# Mutating a nanobody against a bacterial excinuclease domain protein

The target is a bacterial excinuclease ABC subunit C domain-containing protein: MTTPGDTPWTVYIIEASDGRLYTGITTDPDRRLAQHKQGKGAKFFRGRTPKAMRYTESQPDHSSALKREMTIKRLTRSQKLALINDQPQPNNQPDPG

The starting nanobody, numbered sequentially along its chain, is: EVQLVESGGGLVQAGGSLRLFCAASGFTVSDNSIAWLRQAPGKRREWVALIYSSGRIKYADSVKDRFTISRDNAKNTVSLQMNSLKPEDTAIYFCARLGDFSYDLWGQGTQVTVSS

A model of the two together, with the target as the first chain:
Amino acid sequence: MTTPGDTPWTVYIIEASDGRLYTGITTDPDRRLAQHKQGKGAKFFRGRTPKAMRYTESQPDHSSALKREMTIKRLTRSQKLALINDQPQPNNQPDPG
Amino acid sequence: EVQLVESGGGLVQAGGSLRLFCAASGFTVSDNSIAWLRQAPGKRREWVALIYSSGRIKYADSVKDRFTISRDNAKNTVSLQMNSLKPEDTAIYFCARLGDFSYDLWGQGTQVTVSS
């Protein structure tokens, strides 16, 4: 499934300090988490601290990552937690598919 | 002024090895995500290896277990060790800095030719 493109993308879910889940995409998940922690990221983290990147998956291009992000954003909290619990330990590099 | 310069390309027999180097000027490789990409004649450019600023590494399936990306912070370089080379690895190889949405700095490329 994973075909090399010219830019690998990561779709992710971050757990915030209040337990809420944030979905996003990035080319560099470690840099993006740092941006969110520094207040340079999403407005979602105004008043909430990003705690951990609980979920990551690879996508071969920006368009695929956007489509997958949109799908994940529509999931209920319970469905997002199921997605998180079906993967390897958070902070491990995701397997390209 | 920021710059990436590749070196180490050349002609090699199938099954052989080659090591490419990417030297950075004007920025620190360890603060950035750096990738190697390649473009074969008549084909789209594809990434082959990526080292994130954190040091985490990803490889394209086609080169996994044959290529090794590494970073030398003292020399401010990223290198690509290519083993068990095949004719289909023939391409121009580029190093590039990966920004938030796309590659924002490119080297000039170095030719790798693998003869059968």

All structures and binding effects here are model predictions, and experiments might show something different.

## I57L

The nanobody's I57 lies in CDR2 and makes no lasting contact with the target. Leucine scores about level with it, so the parent sequence is unchanged. L57 stays clear of the target too, which probably explains the indifference, although the binder's L98 loses a backbone hydrogen bond to target R31.

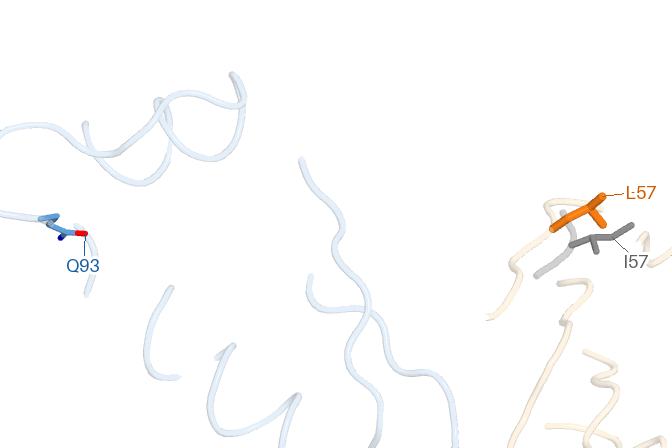
I57L is shown with target Q93, with the old side chain gray, the new one orange and the target residue blue. Throughout, dashed lines are the polar contacts of just the one model drawn; the text counts only contacts that most of the models share.

## S102G

S102, in CDR3, has no persistent partner on the target. The predicted effect of glycine is strongly positive, and this mutant becomes the parent sequence. The G102 backbone hydrogen-bonds to target T27, while nearby D100 gains backbone bonds to target T26 and T27 and a hydrogen bond to Q35. Glycine's small size and torsional freedom probably let the loop settle against the target's strand.

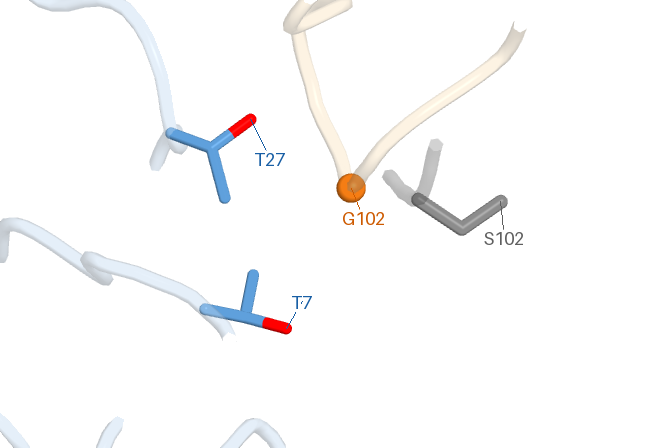
S102G is shown with target T7 and T27.

## L98F

L98 of CDR3 rests against target P8 and T27, and its backbone bonds to R31. Phenylalanine is disfavored by the calculation. The ring touches target T7, W9 and T27, and the nanobody repositions. Its S53 gains hydrogen bonds to target D28, but D100 loses its backbone bonds to T26 and T27. The larger side chain seems to pry the loop out of register.

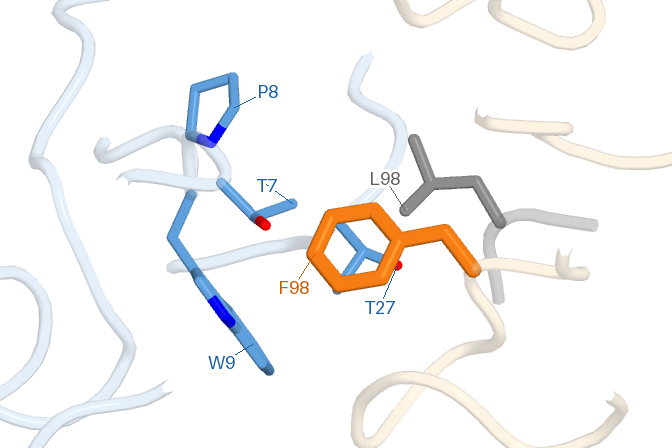
L98F is shown with target T7, P8, W9 and T27.

## D104E

D104, at the end of CDR3, does not steadily engage the target. Glutamate is predicted to be advantageous and joins G102 in the parent sequence. E104 has no stable partner either, so the contacts do not explain the gain.

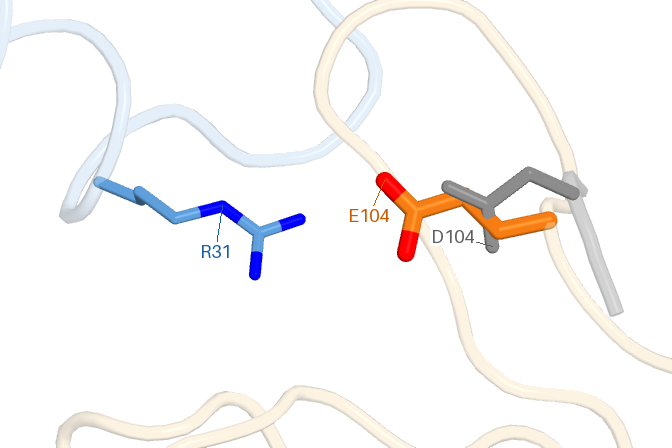
D104E is shown with target R31.

## L98G

This mutation removes the CDR3 leucine side chain that lies against target P8 and T27. The mutant scores far below the parent sequence. G98 only grazes target R31, and the binder also loses the A60 contact with P4 and the Y103 bond to the D6 backbone. Taken with the phenylalanine result, this suggests a space that needs filling and that leucine fits well.

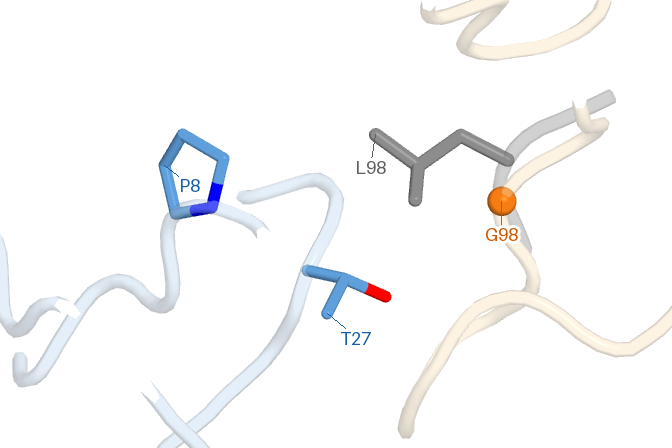
L98G is shown with target P8 and T27.

## F101P

The ring of F101 in CDR3 contacts target W9, T26 and R32, and its backbone hydrogen-bonds to T27. Proline is predicted to be severely damaging. No reliable binding geometry emerges, so there are no new contacts to interpret. Proline lacks both the aromatic ring and a backbone NH, and it constrains the loop; any of these could contribute.

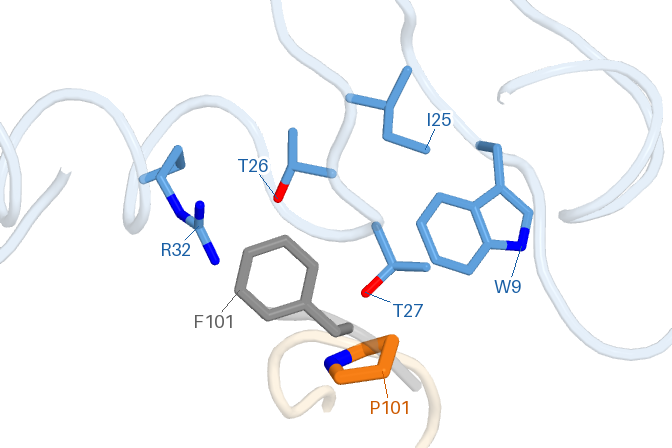
F101P is shown with target W9, I25, T26, T27 and R32.

## N32G

The nanobody's N32, in CDR1, only brushes target R31. With glycine here, the predicted effect is negative. G32 makes no steady contact, and in the binder's framework R45 picks up target D6 while A60 leaves P4. These small changes offer no clear explanation, though glycine may loosen CDR1.

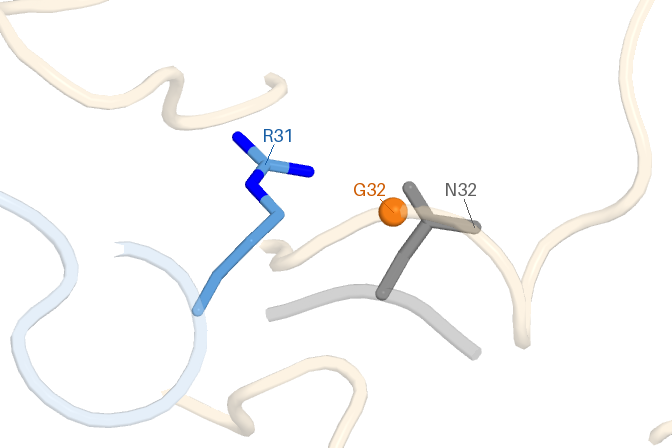
N32G is shown with target R31.

## F101Q

Here a polar amide replaces the CDR3 ring that meets target W9, T26 and R32. The calculation disfavors this mutant. Q101 still touches W9, keeps the backbone bond to T27 and adds a hydrogen bond to the target's I25 backbone. The salt bridge with target R31 passes from the binder's D100 to E104. The new polar contacts apparently cannot make up for the lost packing against T26 and R32.

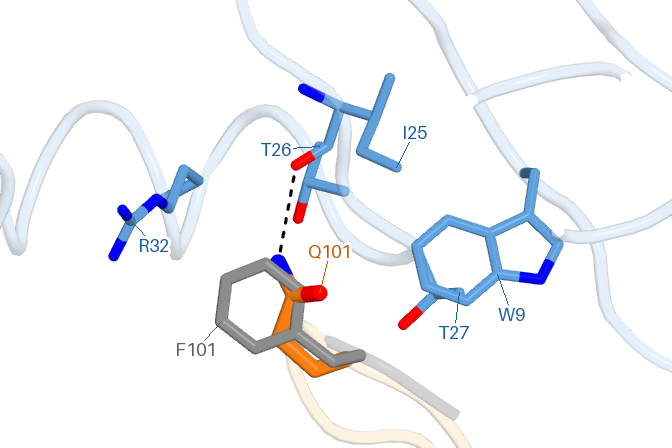
F101Q is shown with target W9, I25, T26, T27 and R32.

## Y52T

Y52 in CDR2 lies against target D28 and P29, at the start of a helix. Threonine scores well below tyrosine, a large drop. T52 makes only glancing contact with target D30. The binder's W47 also loses its hold on G5 and T7, and L50 its contact with P8. An aromatic face suits a proline ring, and this pairing probably steadies the neighboring interface as well.

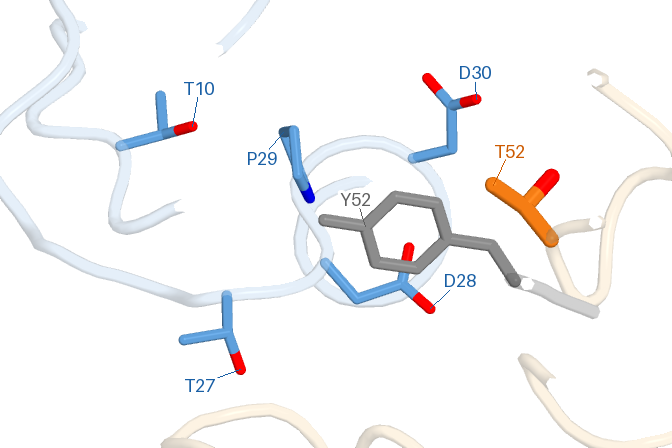
Y52T is shown with target T10, T27, D28, P29 and D30.

## G102A

Alanine adds a methyl group to G102, whose backbone bonds to target T27. The predicted effect is strongly negative. The model cannot place this mutant on the target with any certainty. Even a methyl may crowd the close approach, or the loop may need a backbone conformation that comes easily only to glycine.

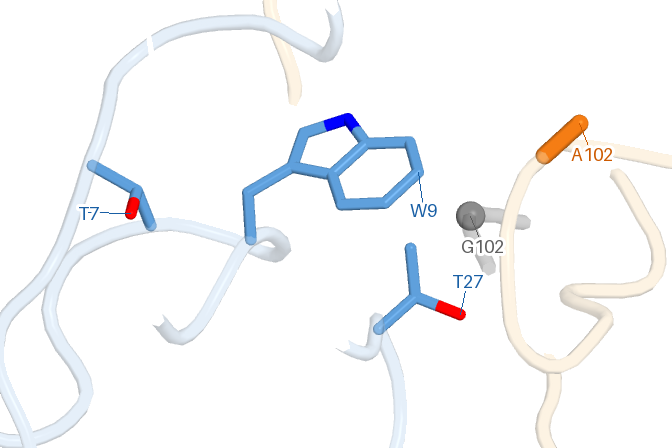
G102A is shown with target T7, W9 and T27.

## G102S

This mutation restores the starting serine, with E104 now present, in place of the glycine that bonds to target T27. It is heavily disfavored by the calculation, and no dependable docked arrangement is found. Since polar serine and nonpolar alanine both fare badly, the trouble is probably having a side chain at all.

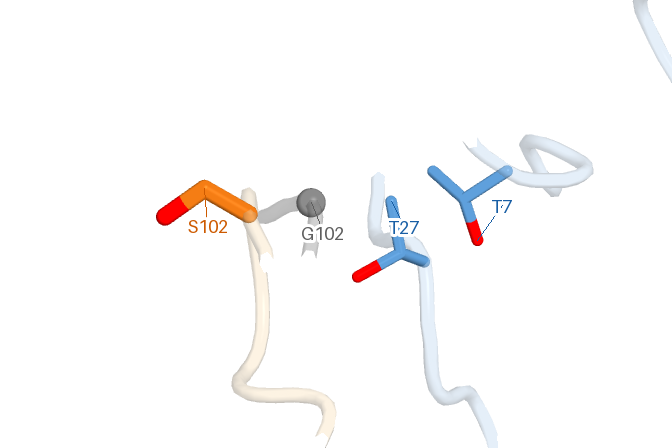
G102S is shown with target T7 and T27.

## G99S

G99 in CDR3 also hydrogen-bonds to target T27 through its backbone. The serine mutant scores far below the parent sequence. That bond survives, and the binder gains a D100 contact with target R32 and an E104 salt bridge with R31, but L98 comes away from P8. A side chain here may reshape the loop enough to unseat the leucine.

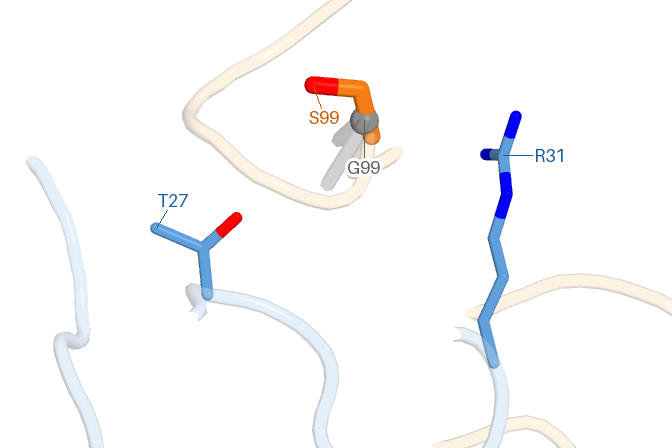
G99S is shown with target T27 and R31.

## G99Q

Glutamine puts a longer side chain on the same T27-bonded CDR3 position. It is predicted to be highly damaging. Q99 keeps the backbone bond and adds a hydrogen bond to target R31. However, the binder's L98 again leaves P8, W47 loses its backbone bond to G5, and A60 parts from P4. As with serine, the loop seems to accommodate a side chain at the expense of contacts with the target's N-terminal segment.

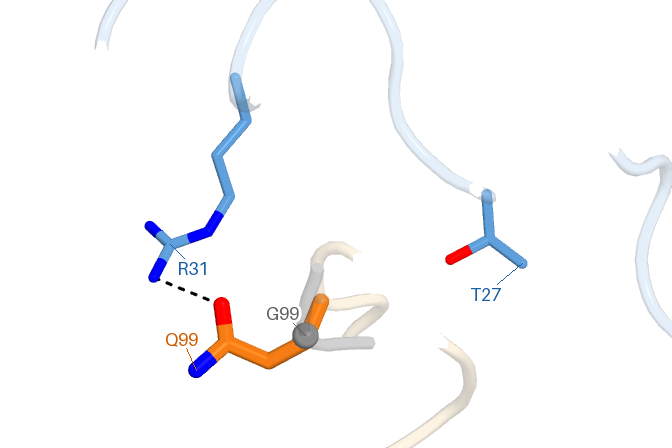
G99Q is shown with target T27 and R31.

## Y103S

Y103 in CDR3 lies along target D6 and T7 and hydrogen-bonds to the D6 backbone. The calculation strongly disfavors serine. S103 makes no lasting contact, and the nanobody moves, gaining hydrogen bonds from CDR1 and CDR2 to target T27, D28 and R31. Meanwhile its W47 loses G5 and T7, and L50 loses P8. Tyrosine's bulk and reach probably help pin the target's N-terminal loop against the nanobody.

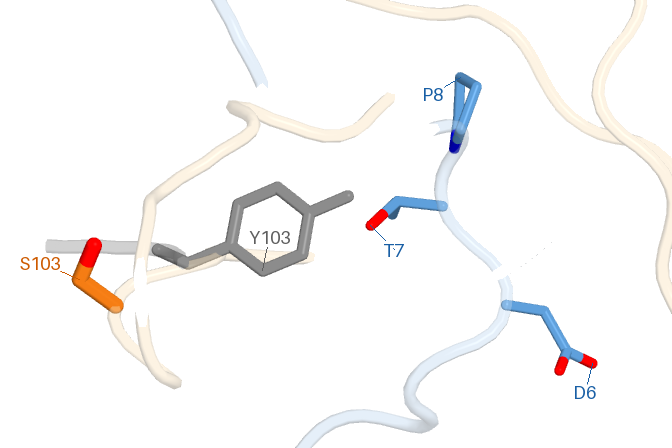
Y103S is shown with target D6, T7 and P8.

## S53R

S53 in CDR2 makes only marginal contact with target D28. For arginine, the predicted effect is negative and large. R53 forms no salt bridge with that aspartate and merely skims target R31. The binder's S54, A60 and L98 lose their packing against D30, P4 and P8, respectively. Bulk and a positive charge near R31 may both be unwelcome.

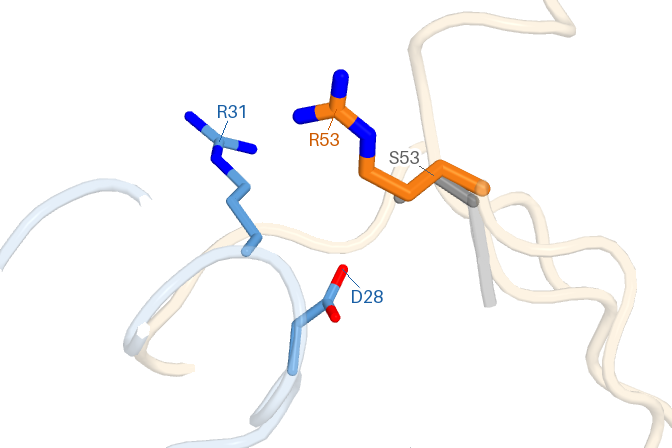
S53R is shown with target D28 and R31.

## F101T

Short, branched threonine replaces the CDR3 phenylalanine that contacts target W9, T26 and R32. This mutant falls far below the parent sequence in the calculation. T101 retains only the backbone bond to T27, and although E104 gains a salt bridge with target R31, A60 loses P4. Side-chain coverage seems to matter here: glutamine still reaches W9 and costs less than threonine or proline.

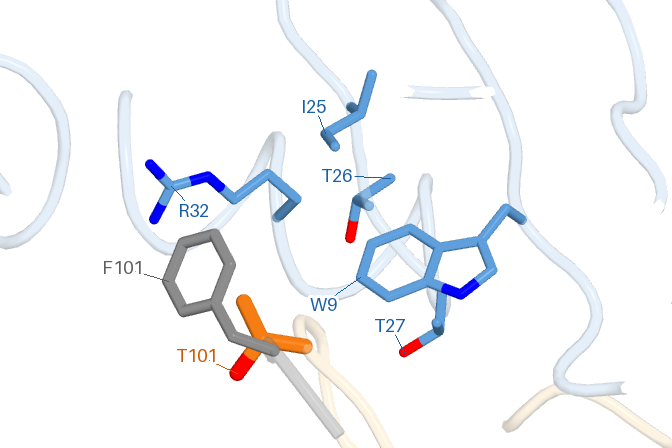
F101T is shown with target W9, I25, T26, T27 and R32.

## The design with S102G and D104E

The best design carries S102G and D104E, scores far above the starting nanobody and has a confidently predicted interface: EVQLVESGGGLVQAGGSLRLFCAASGFTVSDNSIAWLRQAPGKRREWVALIYSSGRIKYADSVKDRFTISRDNAKNTVSLQMNSLKPEDTAIYFCARLGDFGYELWGQGTQVTVSS

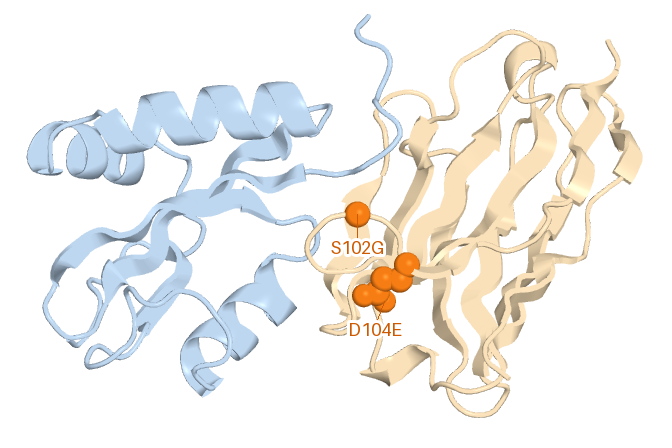
The final complex is shown with the target pale blue, the nanobody pale orange and the side chains at positions 102 and 104 as orange spheres.

Against this target, the predictions favor a CDR3 whose backbone hydrogen-bonds closely to target T26 and T27, with glycine at binder positions 99 and 102. Around those glycines they favor a medium-sized aliphatic residue at 98 against target P8 and T27, and aromatic rings at 101 against W9, at 103 against D6 and T7, and at 52 against P29. They also prefer glutamate to aspartate at 104 and asparagine to glycine at 32, for reasons that remain unclear.

Other modelled contacts are not tested by mutation. The binder's W47, L50 and A60 help hold the target's P4–P8 segment, while D100 forms a salt bridge with target R31, S33 bonds to D28, S54 and R56 engage D30, and K58 bonds to target S58.

The calculations argue against adding side chains at 99 or 102, shrinking the aromatic residues, replacing L98 with something much larger or smaller, and placing arginine at 53. In these predictions, an extra hydrogen bond or salt bridge does not compensate for disturbed packing or a displaced CDR3.